# Side-chain changes at an antibody interface with thioredoxin

The target is a thioredoxin from Micromonosporaceae, a member of a family of small proteins that exchange disulfides through a pair of cysteines. The site spans the surface beside these cysteines, and the binder is an antibody Fv with a heavy and a light chain. All structures here are computed models of the complex, and all outcomes are predictions drawn from them, with nothing measured.

Target sequence: MDRSGAGTSALPSDDRPATLAADDAHPAADQILLDLGVDPATPVTLLQFSSAFCAPCRATRRVLADVATMVDGVTHLEVDAESHLDAVRALDIWRTPTTLIVSGGRVVQRASGVPGKAQVVAAVAPMIGSVA

Starting design: VH: QVQLVQSGAEMKKPGSSVKVSCKASGGTYTLYIIDWVRQAPGQGLEWMGGILLIVDTAKYAEKFQGRLTITADRATNTAYMELSSLRFEDTAIYYCARRAMGDAGDDAFDYWGQGTLVTVSS VL: DIVMTQSPLSLPVTPGEPASISCRSNQSVNGMSGYAFLNWYLQRPGQSPQVLIYFASNRAPGVPDRFSGSGSGTDFTLKISRVEAEDVGVYYCMQNELLPYTFGPGTKVDIK

Predicted complex (target, then binder):
Amino acid sequence: MDRSGAGTSALPSDDRPATLAADDAHPAADQILLDLGVDPATPVTLLQFSSAFCAPCRATRRVLADVATMVDGVTHLEVDAESHLDAVRALDIWRTPTTLIVSGGRVVQRASGVPGKAQVVAAVAPMIGSVA
Amino acid sequence: QVQLVQSGAEMKKPGSSVKVSCKASGGTYTLYIIDWVRQAPGQGLEWMGGILLIVDTAKYAEKFQGRLTITADRATNTAYMELSSLRFEDTAIYYCARRAMGDAGDDAFDYWGQGTLVTVSS
Amino acid sequence: DIVMTQSPLSLPVTPGEPASISCRSNQSVNGMSGYAFLNWYLQRPGQSPQVLIYFASNRAPGVPDRFSGSGSGTDFTLKISRVEAEDVGVYYCMQNELLPYTFGPGTKVDIK
């Protein structure tokens, strides 16, 4: 879905708390997550940015797909970076593969390169079982 | 073959600005970063900042915030750095270097420009 | 900023003999991943730097197999199994885990 009518008054950064928490999503970034297909009802989304014909991206896909199969409440969503340059800009993606862990409509952690399966499980486990 | 070609040497006075270009040619990969690295005479390498060229988004070392602007012209595949309020200690060779996202993403500076000497003297 | 140090800063070598350069960071350069965001560059006299090693241990294309890298976290080593005359120059480690990206001070390798 295209974002039409963008550029109106309220800048998301104006509403931010005085203290910057690590990996807090910018409010404009929240809309980008929705536009990429992140479902707010999903407790945890493993959002992978990839490029075509990328062996590390294929390895990451396998890791994240396995975690999504192993852990209820976890979904894996893979996005082609070249096709989603607005998201690349808004989510500050400078490497592929990059995995964003999305929970509660915001990015709570990120990792570049091929993440370890145990590390991903450890990162998502505290987020599972929360009341949506 | 990827090549990075930089603009020629500059002689500048303190307090002025310099703008250095870096034209990338060759290769077909579009998701890459042009970084700027400088080297004062007899000194080591210092990362200054970089630009993800296709989305025209730049990042800077905090040391250069307020004085350094990195831009890109996608039509000519050229990155620019502009350093203002020049001081004698800004005398250095300024390099541009490329790193790729994705499969070429060893995340290292795999191609370097030839360097641009900027001399700041009165 | 992540501070990178190198040891030694000057390394006179005899051709045909091994050389070893240490690089140390004041915090891990692995981030969340299993990758160490640690690169090695060689700057030969009068030339631009060139990449030798990325992700601590991977040789860049065209780099001879006498060069090898190892390490993880905060401690890294570059080894040259048999030094050749063309290996003269300054060797820099660099981290690109965390902005600003930072280089070590360099190790000058010279033939004795």
């Amino acid at each position: 879905m295209d974002r039409s009518g963008a550029g109106t008054s309220a800048l998301p950064s104006d509403d931010r708390p005085a203290t910057l928490a690590a990996d807090d999503a910018h409010p404009a970034a929240d809309q980008i997550l929705l536009d990429l297909g992140v479902d707010p009802a999903t407790p945890v989304t493993l959002l992978q940015f990839s490029s075509a014909f990328c062996a590390p991206c294929r390895a990451t896909r396998r890791v994240l797909a396995d975690v999504a199969t192993m852990v209820d409440g976890v979904t894996h969503l893979e996005v082609d970076a070249e096709s989603h340059l607005d998201a690349v800009r808004a989510l500050d993606i400078w490497r592929t593969p990059t995995t964003l862990i999305v929970s509660g409509g915001r990015v709570v952690q990120r990792a570049s390169g091929v993440p370890g399966k145990a590390q991903v499980v450890a990162a998502v486990a505290p987020m599972i079982g929360s009341v949506a | 073959q990827v090549q990075l070609v930089q603009s020629g040497a500059e002689m500048k006075k303190p307090g002025s600005s310099v703008k250095v270009s870096c034209k990338a040619s060759g290769g077909t990969y579009t998701l890459y970063i042009i970084d700027w690295v400088r080297q004062a005479p007899g000194q080591g390498l210092e990362w200054m900042g970089g630009i993800l060229l296709i989305v025209d988004t730049a990042k800077y070392a905090e040391k250069f915030q307020g004085r350094l602007t990195i831009t890109a012209d996608r039509a000519t595949n050229t990155a620019y750095m502009e350093l203002s309020s020049l001081r004698f200690e800004d005398t250095a060779i300024y390099y541009c270097a490329r790193r790729a996202m994705g499969d070429a993403g060893d995340d290292a500076f795999d191609y370097w420009g030839q360097g641009t000497l900027v001399t700041v003297s009165s | 900023d992540i501070v990178m140090t190198q040891s030694p800063l000057s390394l006179p070598v005899t051709p045909g003999e091994p050389a070893s350069i240490s690089c140390r960071s004041n915090q891990s350069v692995n981030g969340m991943s299993g990758y160490a965001f640690l690169n090695w560059y060689l700057q030969r006299p009068g030339q631009s730097p060139q990449v030798l090693i990325y992700f601590a241990s991977n040789r860049a294309p065209g780099v001879p197999d006498r060069f090898s890298g190892s390490g993880s976290g905060t401690d890294f080593t570059l080894k040259i199994s048999r030094v050749e005359a063309e290996d003269v120059g300054v060797y820099y480690c660099m981290q690109n885990e965390l902005l600003p990206y930072t280089f070590g001070p360099g190790t000058k390798v010279d033939i004795k």

Residues are numbered sequentially along each chain rather than by an antibody scheme, and binder residues are labelled heavy or light. At the start, the heavy chain meets the target's Cys54, its helical Glu82 and Leu85, and its loop from Asp92 to Thr96. The light chain shares target Arg95 and extends to Ala111, Ser112, Val114 and Gln119. Each trial modifies the baseline, meaning the best design so far, and is compared with it.

## 1. Light Met32 to Phe

Mutating light Met32 to Phe, in CDR-L1, is predicted to be neutral. The methionine packs on target Ala111 and forms a backbone hydrogen bond to Gln119. In a shifted pose, the phenylalanine rests against both residues without that bond. Added packing may offset the lost polar contact, and the baseline keeps Met32.

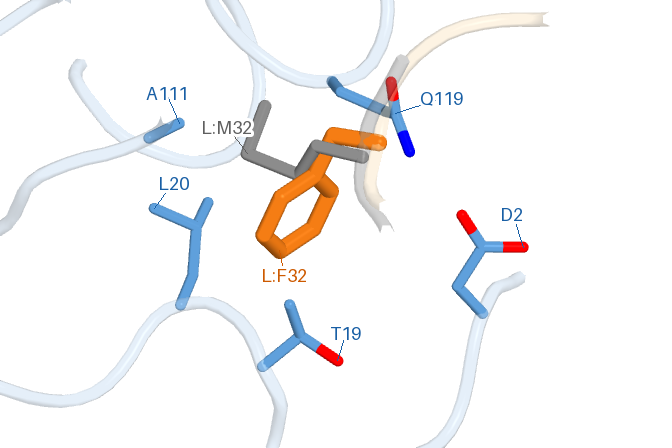
Light Met32 to Phe near target Ala111 and Gln119, with the old binder laid onto the new pose, the old side chain gray, the new one orange and target residues blue. Only one of the repeated predictions is pictured each time, with dashes for its possible hydrogen bonds; the text goes by what most predictions agree on, which may be fewer bonds.

## 2. Heavy Ile54 to Val and Asp107 to Thr

With heavy Ile54 changed to Val and heavy Asp107 to Thr, the design ranks about the same. In CDR-H2, the shorter valine still touches target Leu85. In CDR-H3, the uncharged threonine gives up the aspartate's packing and salt bridge with target Arg95, and the pose shifts. The salt bridge seems dispensable here, although the paired mutations could mask each other's effects. Neither is kept.

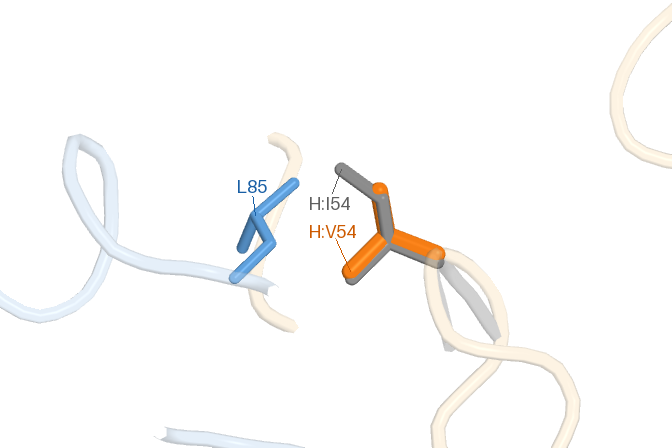
Heavy Ile54 to Val beside target Leu85, with the old binder laid onto the new pose.

## 3. Heavy Ile33 to Thr

The design carrying heavy Ile33 to Thr is predicted to bind better. Both side chains pack on target Trp94 from CDR-H1, so the changes in contact lie elsewhere. Heavy Arg99 gains a hydrogen bond to the backbone of Trp94, heavy Val55 reaches target Val88, and heavy Met101 trades target Ile93 for Thr96. Threonine is branched like isoleucine but smaller and more polar, which plausibly lets its neighbours settle around the tryptophan. Thr33 enters the baseline.

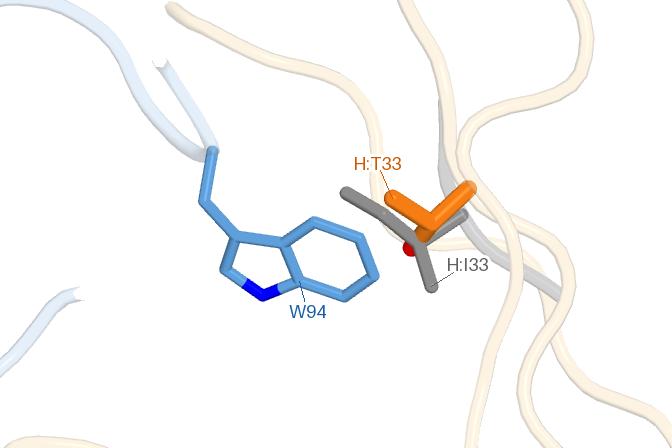
Heavy Ile33 to Thr beside target Trp94.

## 4. Heavy Thr30 to Lys and Asp106 to Asn

When heavy Thr30 becomes Lys and heavy Asp106 becomes Asn, the modelled interaction gets stronger. The threonine, in CDR-H1, hydrogen-bonds to target Glu82, whereas the lysine only grazes it. Position 106, in CDR-H3, has no stable target contact in either form, and heavy Met101 loses its packing on target Thr96.

These contacts do not explain the gain. Both mutations make the binder more positive, which might suit the acidic Glu82, but neither can be credited alone. Both are carried forward.

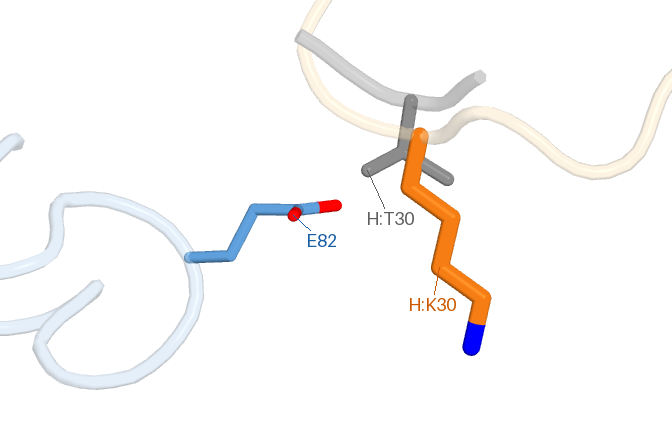
Heavy Thr30 to Lys near target Glu82.

## 5. Heavy Thr33 to Arg

Changing heavy Thr33 to Arg makes predicted binding far weaker. Like the threonine, the arginine packs on target Trp94, but the pose shifts, and a new backbone hydrogen bond from heavy Lys30 to target Glu82 does not make up the difference. Heavy Lys59 and Arg99 already sit by the tryptophan, so another long, positive side chain probably brings crowding or repulsion. A need for compactness would also fit the advantage of threonine over isoleucine. Thr33 stays.

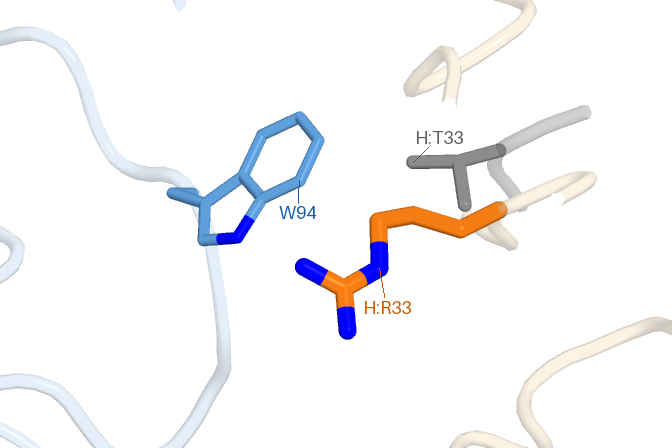
Heavy Thr33 to Arg beside target Trp94.

## 6. Light Tyr35 to Arg

Light Tyr35 to Arg leaves predicted binding essentially unchanged. The CDR-L1 tyrosine lies against target Pro56 and Val114, while the arginine merely brushes Pro56. Light Phe55 also loses its contact with that proline, and heavy Asp103 gains a hydrogen bond to the backbone of target Ala55. Either the new bond compensates or the ring's packing contributes little. The baseline retains Tyr35.

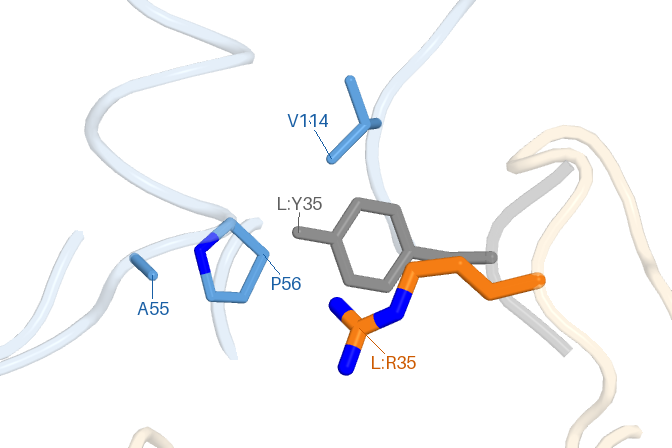
Light Tyr35 to Arg near target Ala55, Pro56 and Val114.

## 7. Light Gly34 to Val

Replacing light Gly34 with Val is predicted to be beneficial. The glycine makes no lasting target contact, whereas the valine packs on target Val114 and forms a backbone-to-backbone hydrogen bond with it. The pose shifts, light Ser33 moves its packing from target Val114 to Gly113, and light Leu98 reaches target Arg3.

Valine supplies a nonpolar surface that glycine lacks. It also restricts the backbone, which may hold CDR-L1 in a shape suited to the hydrogen bond. Val34 joins the baseline.

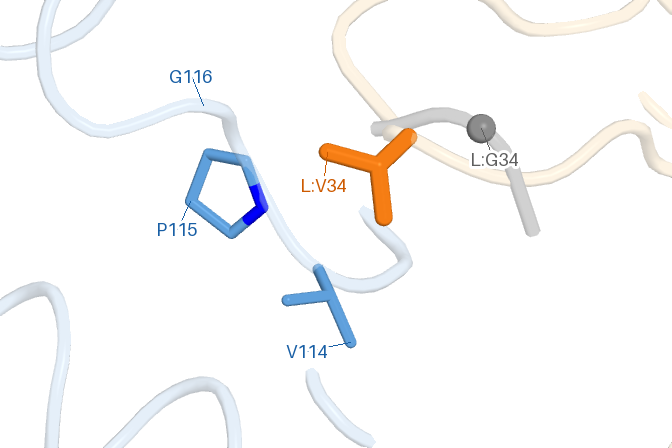
Light Gly34 to Val beside target Val114, Pro115 and Gly116.

## 8. Light Asn96 to Gly

The mutation of light Asn96 to Gly, in CDR-L3, is predicted to be neutral. The hydrogen bond to target Arg95 survives, as it can when the binder contributes only backbone. Elsewhere, heavy Arg99 gains packing on target Trp94, light Met32 bonds backbone to backbone with target Gly116, and light Leu98 leaves target Arg3. The asparagine side chain appears to add little, but the baseline is unchanged.

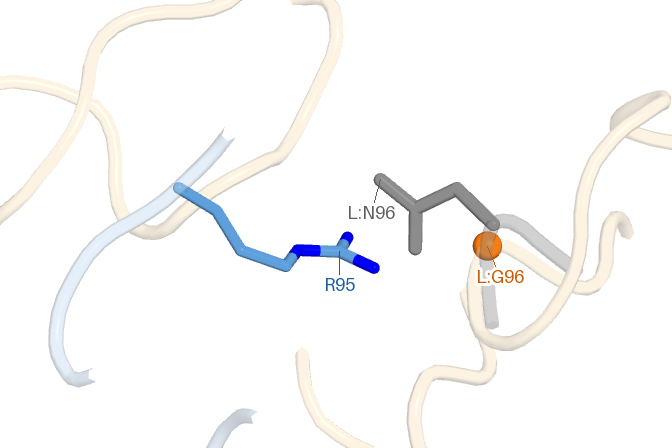
Light Asn96 to Gly beside target Arg95.

## 9. Light Tyr35 to Leu

With light Tyr35 mutated to Leu, the design ranks level with the baseline. The tyrosine now covers target Pro56, Gly113 and Val114, and leucine keeps the proline and valine contacts. Packing is also lost between heavy Asp107 and target Arg95, light Met32 and target Gln119, and light Leu98 and target Arg3. As with arginine, the result suggests that an aromatic ring is optional here. Leucine is not adopted.

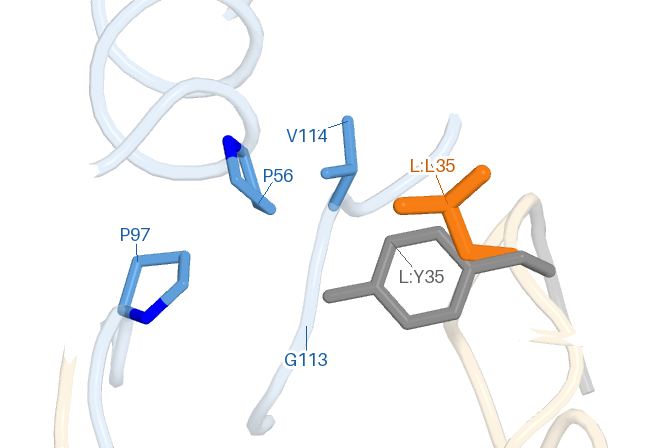
Light Tyr35 to Leu among target Pro56, Pro97, Gly113 and Val114.

## 10. Heavy Tyr29 to Phe and light Leu98 to Ile

Combining heavy Tyr29 to Phe with light Leu98 to Ile has no clear effect on predicted binding. With or without its hydroxyl, the CDR-H1 ring only skims target Ser51 and Glu82. In CDR-L3, isoleucine loses the leucine's packing on target Arg3. Both positions seem peripheral, and neither mutation is carried forward.

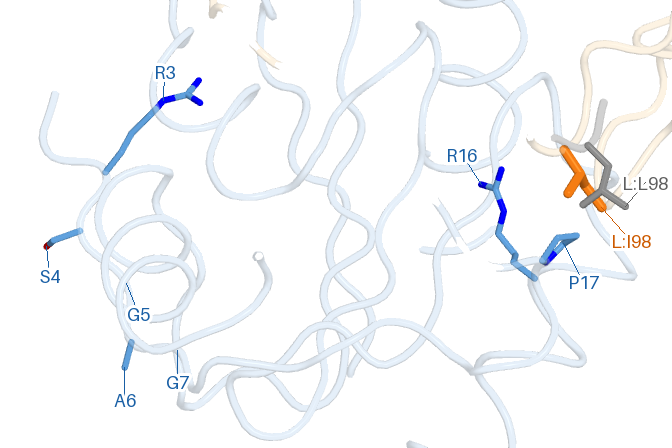
Light Leu98 to Ile near the target's Arg3 to Gly7 segment, Arg16 and Pro17.

## 11. Light Glu97 to Asp

Shortening light Glu97 to Asp leaves the modelled interaction about as strong as before. The CDR-L3 glutamate packs on target Arg3, while the aspartate keeps the charge but makes only a glancing contact with target Arg95. Light Leu98 also lets go of Arg3. That arginine lies near the target's N-terminus, which may be too mobile to offer a firm anchor. Glu97 remains.

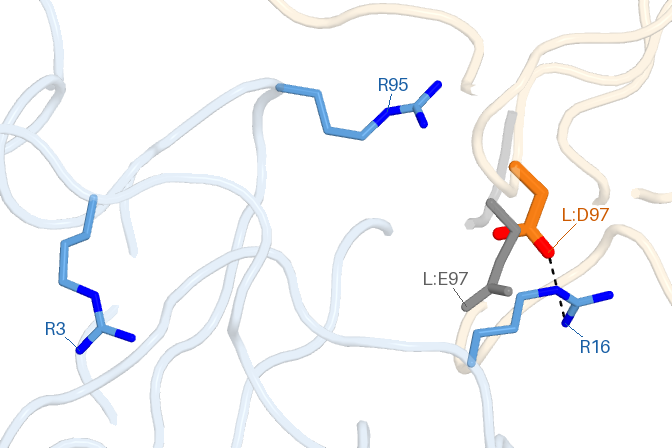
Light Glu97 to Asp near target Arg3, Arg16 and Arg95.

## 12. Light Asn96 to Gln

The design with light Asn96 changed to Gln ranks neither better nor worse. The backbone hydrogen bond to target Arg95 persists, and as with glycine, heavy Arg99 gains packing on target Trp94 while light Leu98 loses target Arg3. Since removing and lengthening the side chain give the same outcome, this position probably acts through its main chain. Asn96 is retained.

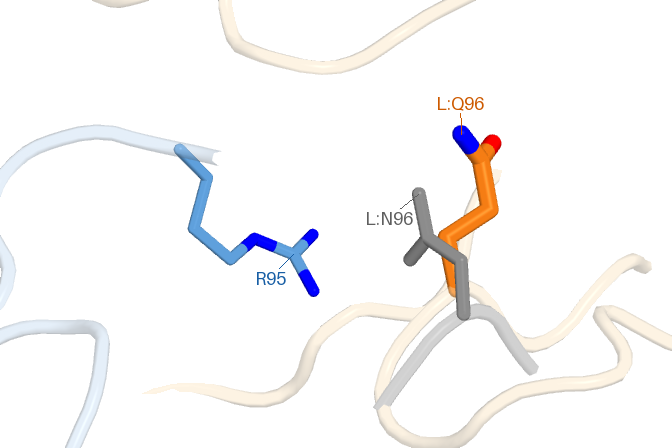
Light Asn96 to Gln beside target Arg95.

## 13. Light Tyr35 to Phe

For light Tyr35 to Phe, predicted binding holds steady. Phenylalanine reproduces the packing on target Pro56, Gly113 and Val114, so the hydroxyl appears unnecessary, in keeping with the tolerance of leucine and arginine. The baseline keeps its tyrosine.

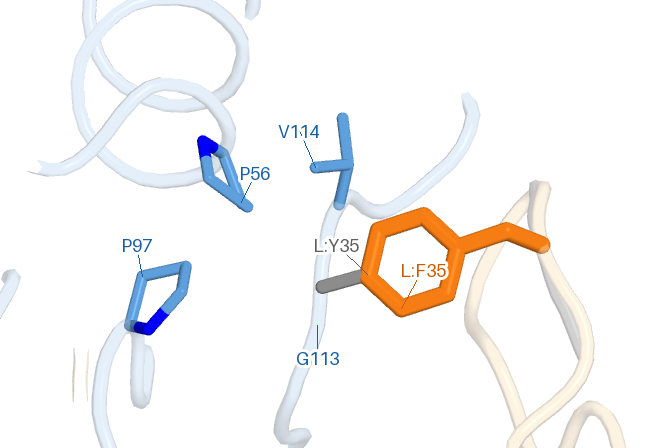
Light Tyr35 to Phe among target Pro56, Pro97, Gly113 and Val114.

## 14. Heavy Val55 to Leu

Enlarging heavy Val55 to Leu is predicted to make little difference. From CDR-H2, the valine packs on target Leu85, Val88 and Arg89 and forms a backbone hydrogen bond to Arg89. Leucine keeps all of this except the Leu85 contact. As the pose shifts, heavy Met101 gains a backbone hydrogen bond to target Ser51, while light Met32 and Leu98 lose their packing on target Gln119 and Arg3, respectively. The helix seems to accept either aliphatic side chain, and Val55 stays.

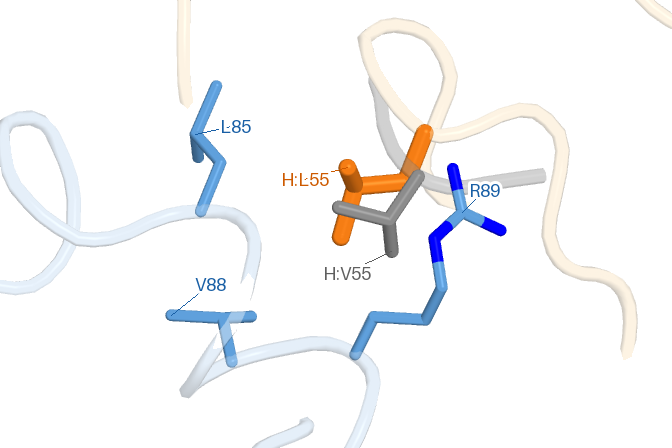
Heavy Val55 to Leu beside target Leu85, Val88 and Arg89.

## The final design

The best design overall is the baseline established in trial 7, carrying heavy Thr30 to Lys, Ile33 to Thr and Asp106 to Asn, together with light Gly34 to Val. It is predicted to bind far better than the starting design, and its interface is modelled with confidence.

Final design: VH: QVQLVQSGAEMKKPGSSVKVSCKASGGTYKLYTIDWVRQAPGQGLEWMGGILLIVDTAKYAEKFQGRLTITADRATNTAYMELSSLRFEDTAIYYCARRAMGDAGNDAFDYWGQGTLVTVSS VL: DIVMTQSPLSLPVTPGEPASISCRSNQSVNGMSVYAFLNWYLQRPGQSPQVLIYFASNRAPGVPDRFSGSGSGTDFTLKISRVEAEDVGVYYCMQNELLPYTFGPGTKVDIK

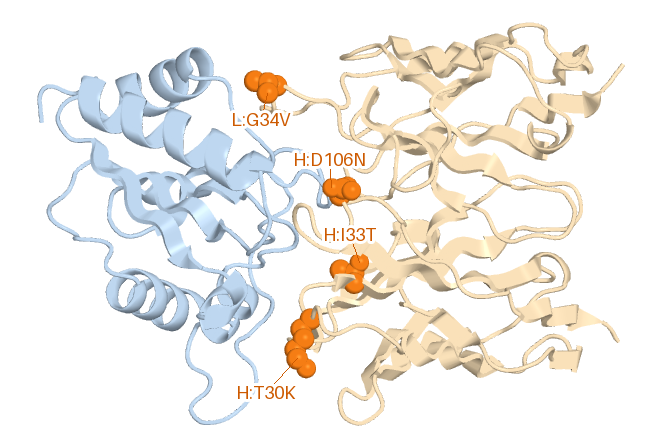
The whole final complex, with the target pale blue, the binder pale orange and the side chains that differ from the start as orange spheres.

## What the predictions favor against this target

The modelled interface centres on target Trp94 and Arg95. Heavy Thr33, Leu52, Lys59 and Met101 pack around the tryptophan, heavy Arg99 and light Tyr101 hydrogen-bond to it, and Lys59 also forms a salt bridge with target Asp92. Heavy Met101, heavy Asp107 and light Phe37 lie against Arg95, while heavy Asp103 contacts target Phe53 to Ala55. Many of these binder residues are never varied, so their individual importance is unknown.

The predictions favor a compact side chain at heavy 33, where threonine outranks isoleucine, and valine over glycine at light 34, where the binder meets target Val114 with both side chain and backbone. They also favor heavy Lys30 and Asn106 as a pair. Aliphatic residues at heavy 54 and 55 suit the helix bearing target Leu85. Light 35 and 96 tolerate varied side chains, and contacts with target Arg3 can be lost at no evident cost. The clearest thing to avoid is a long, positively charged side chain such as arginine at heavy 33, beside target Trp94.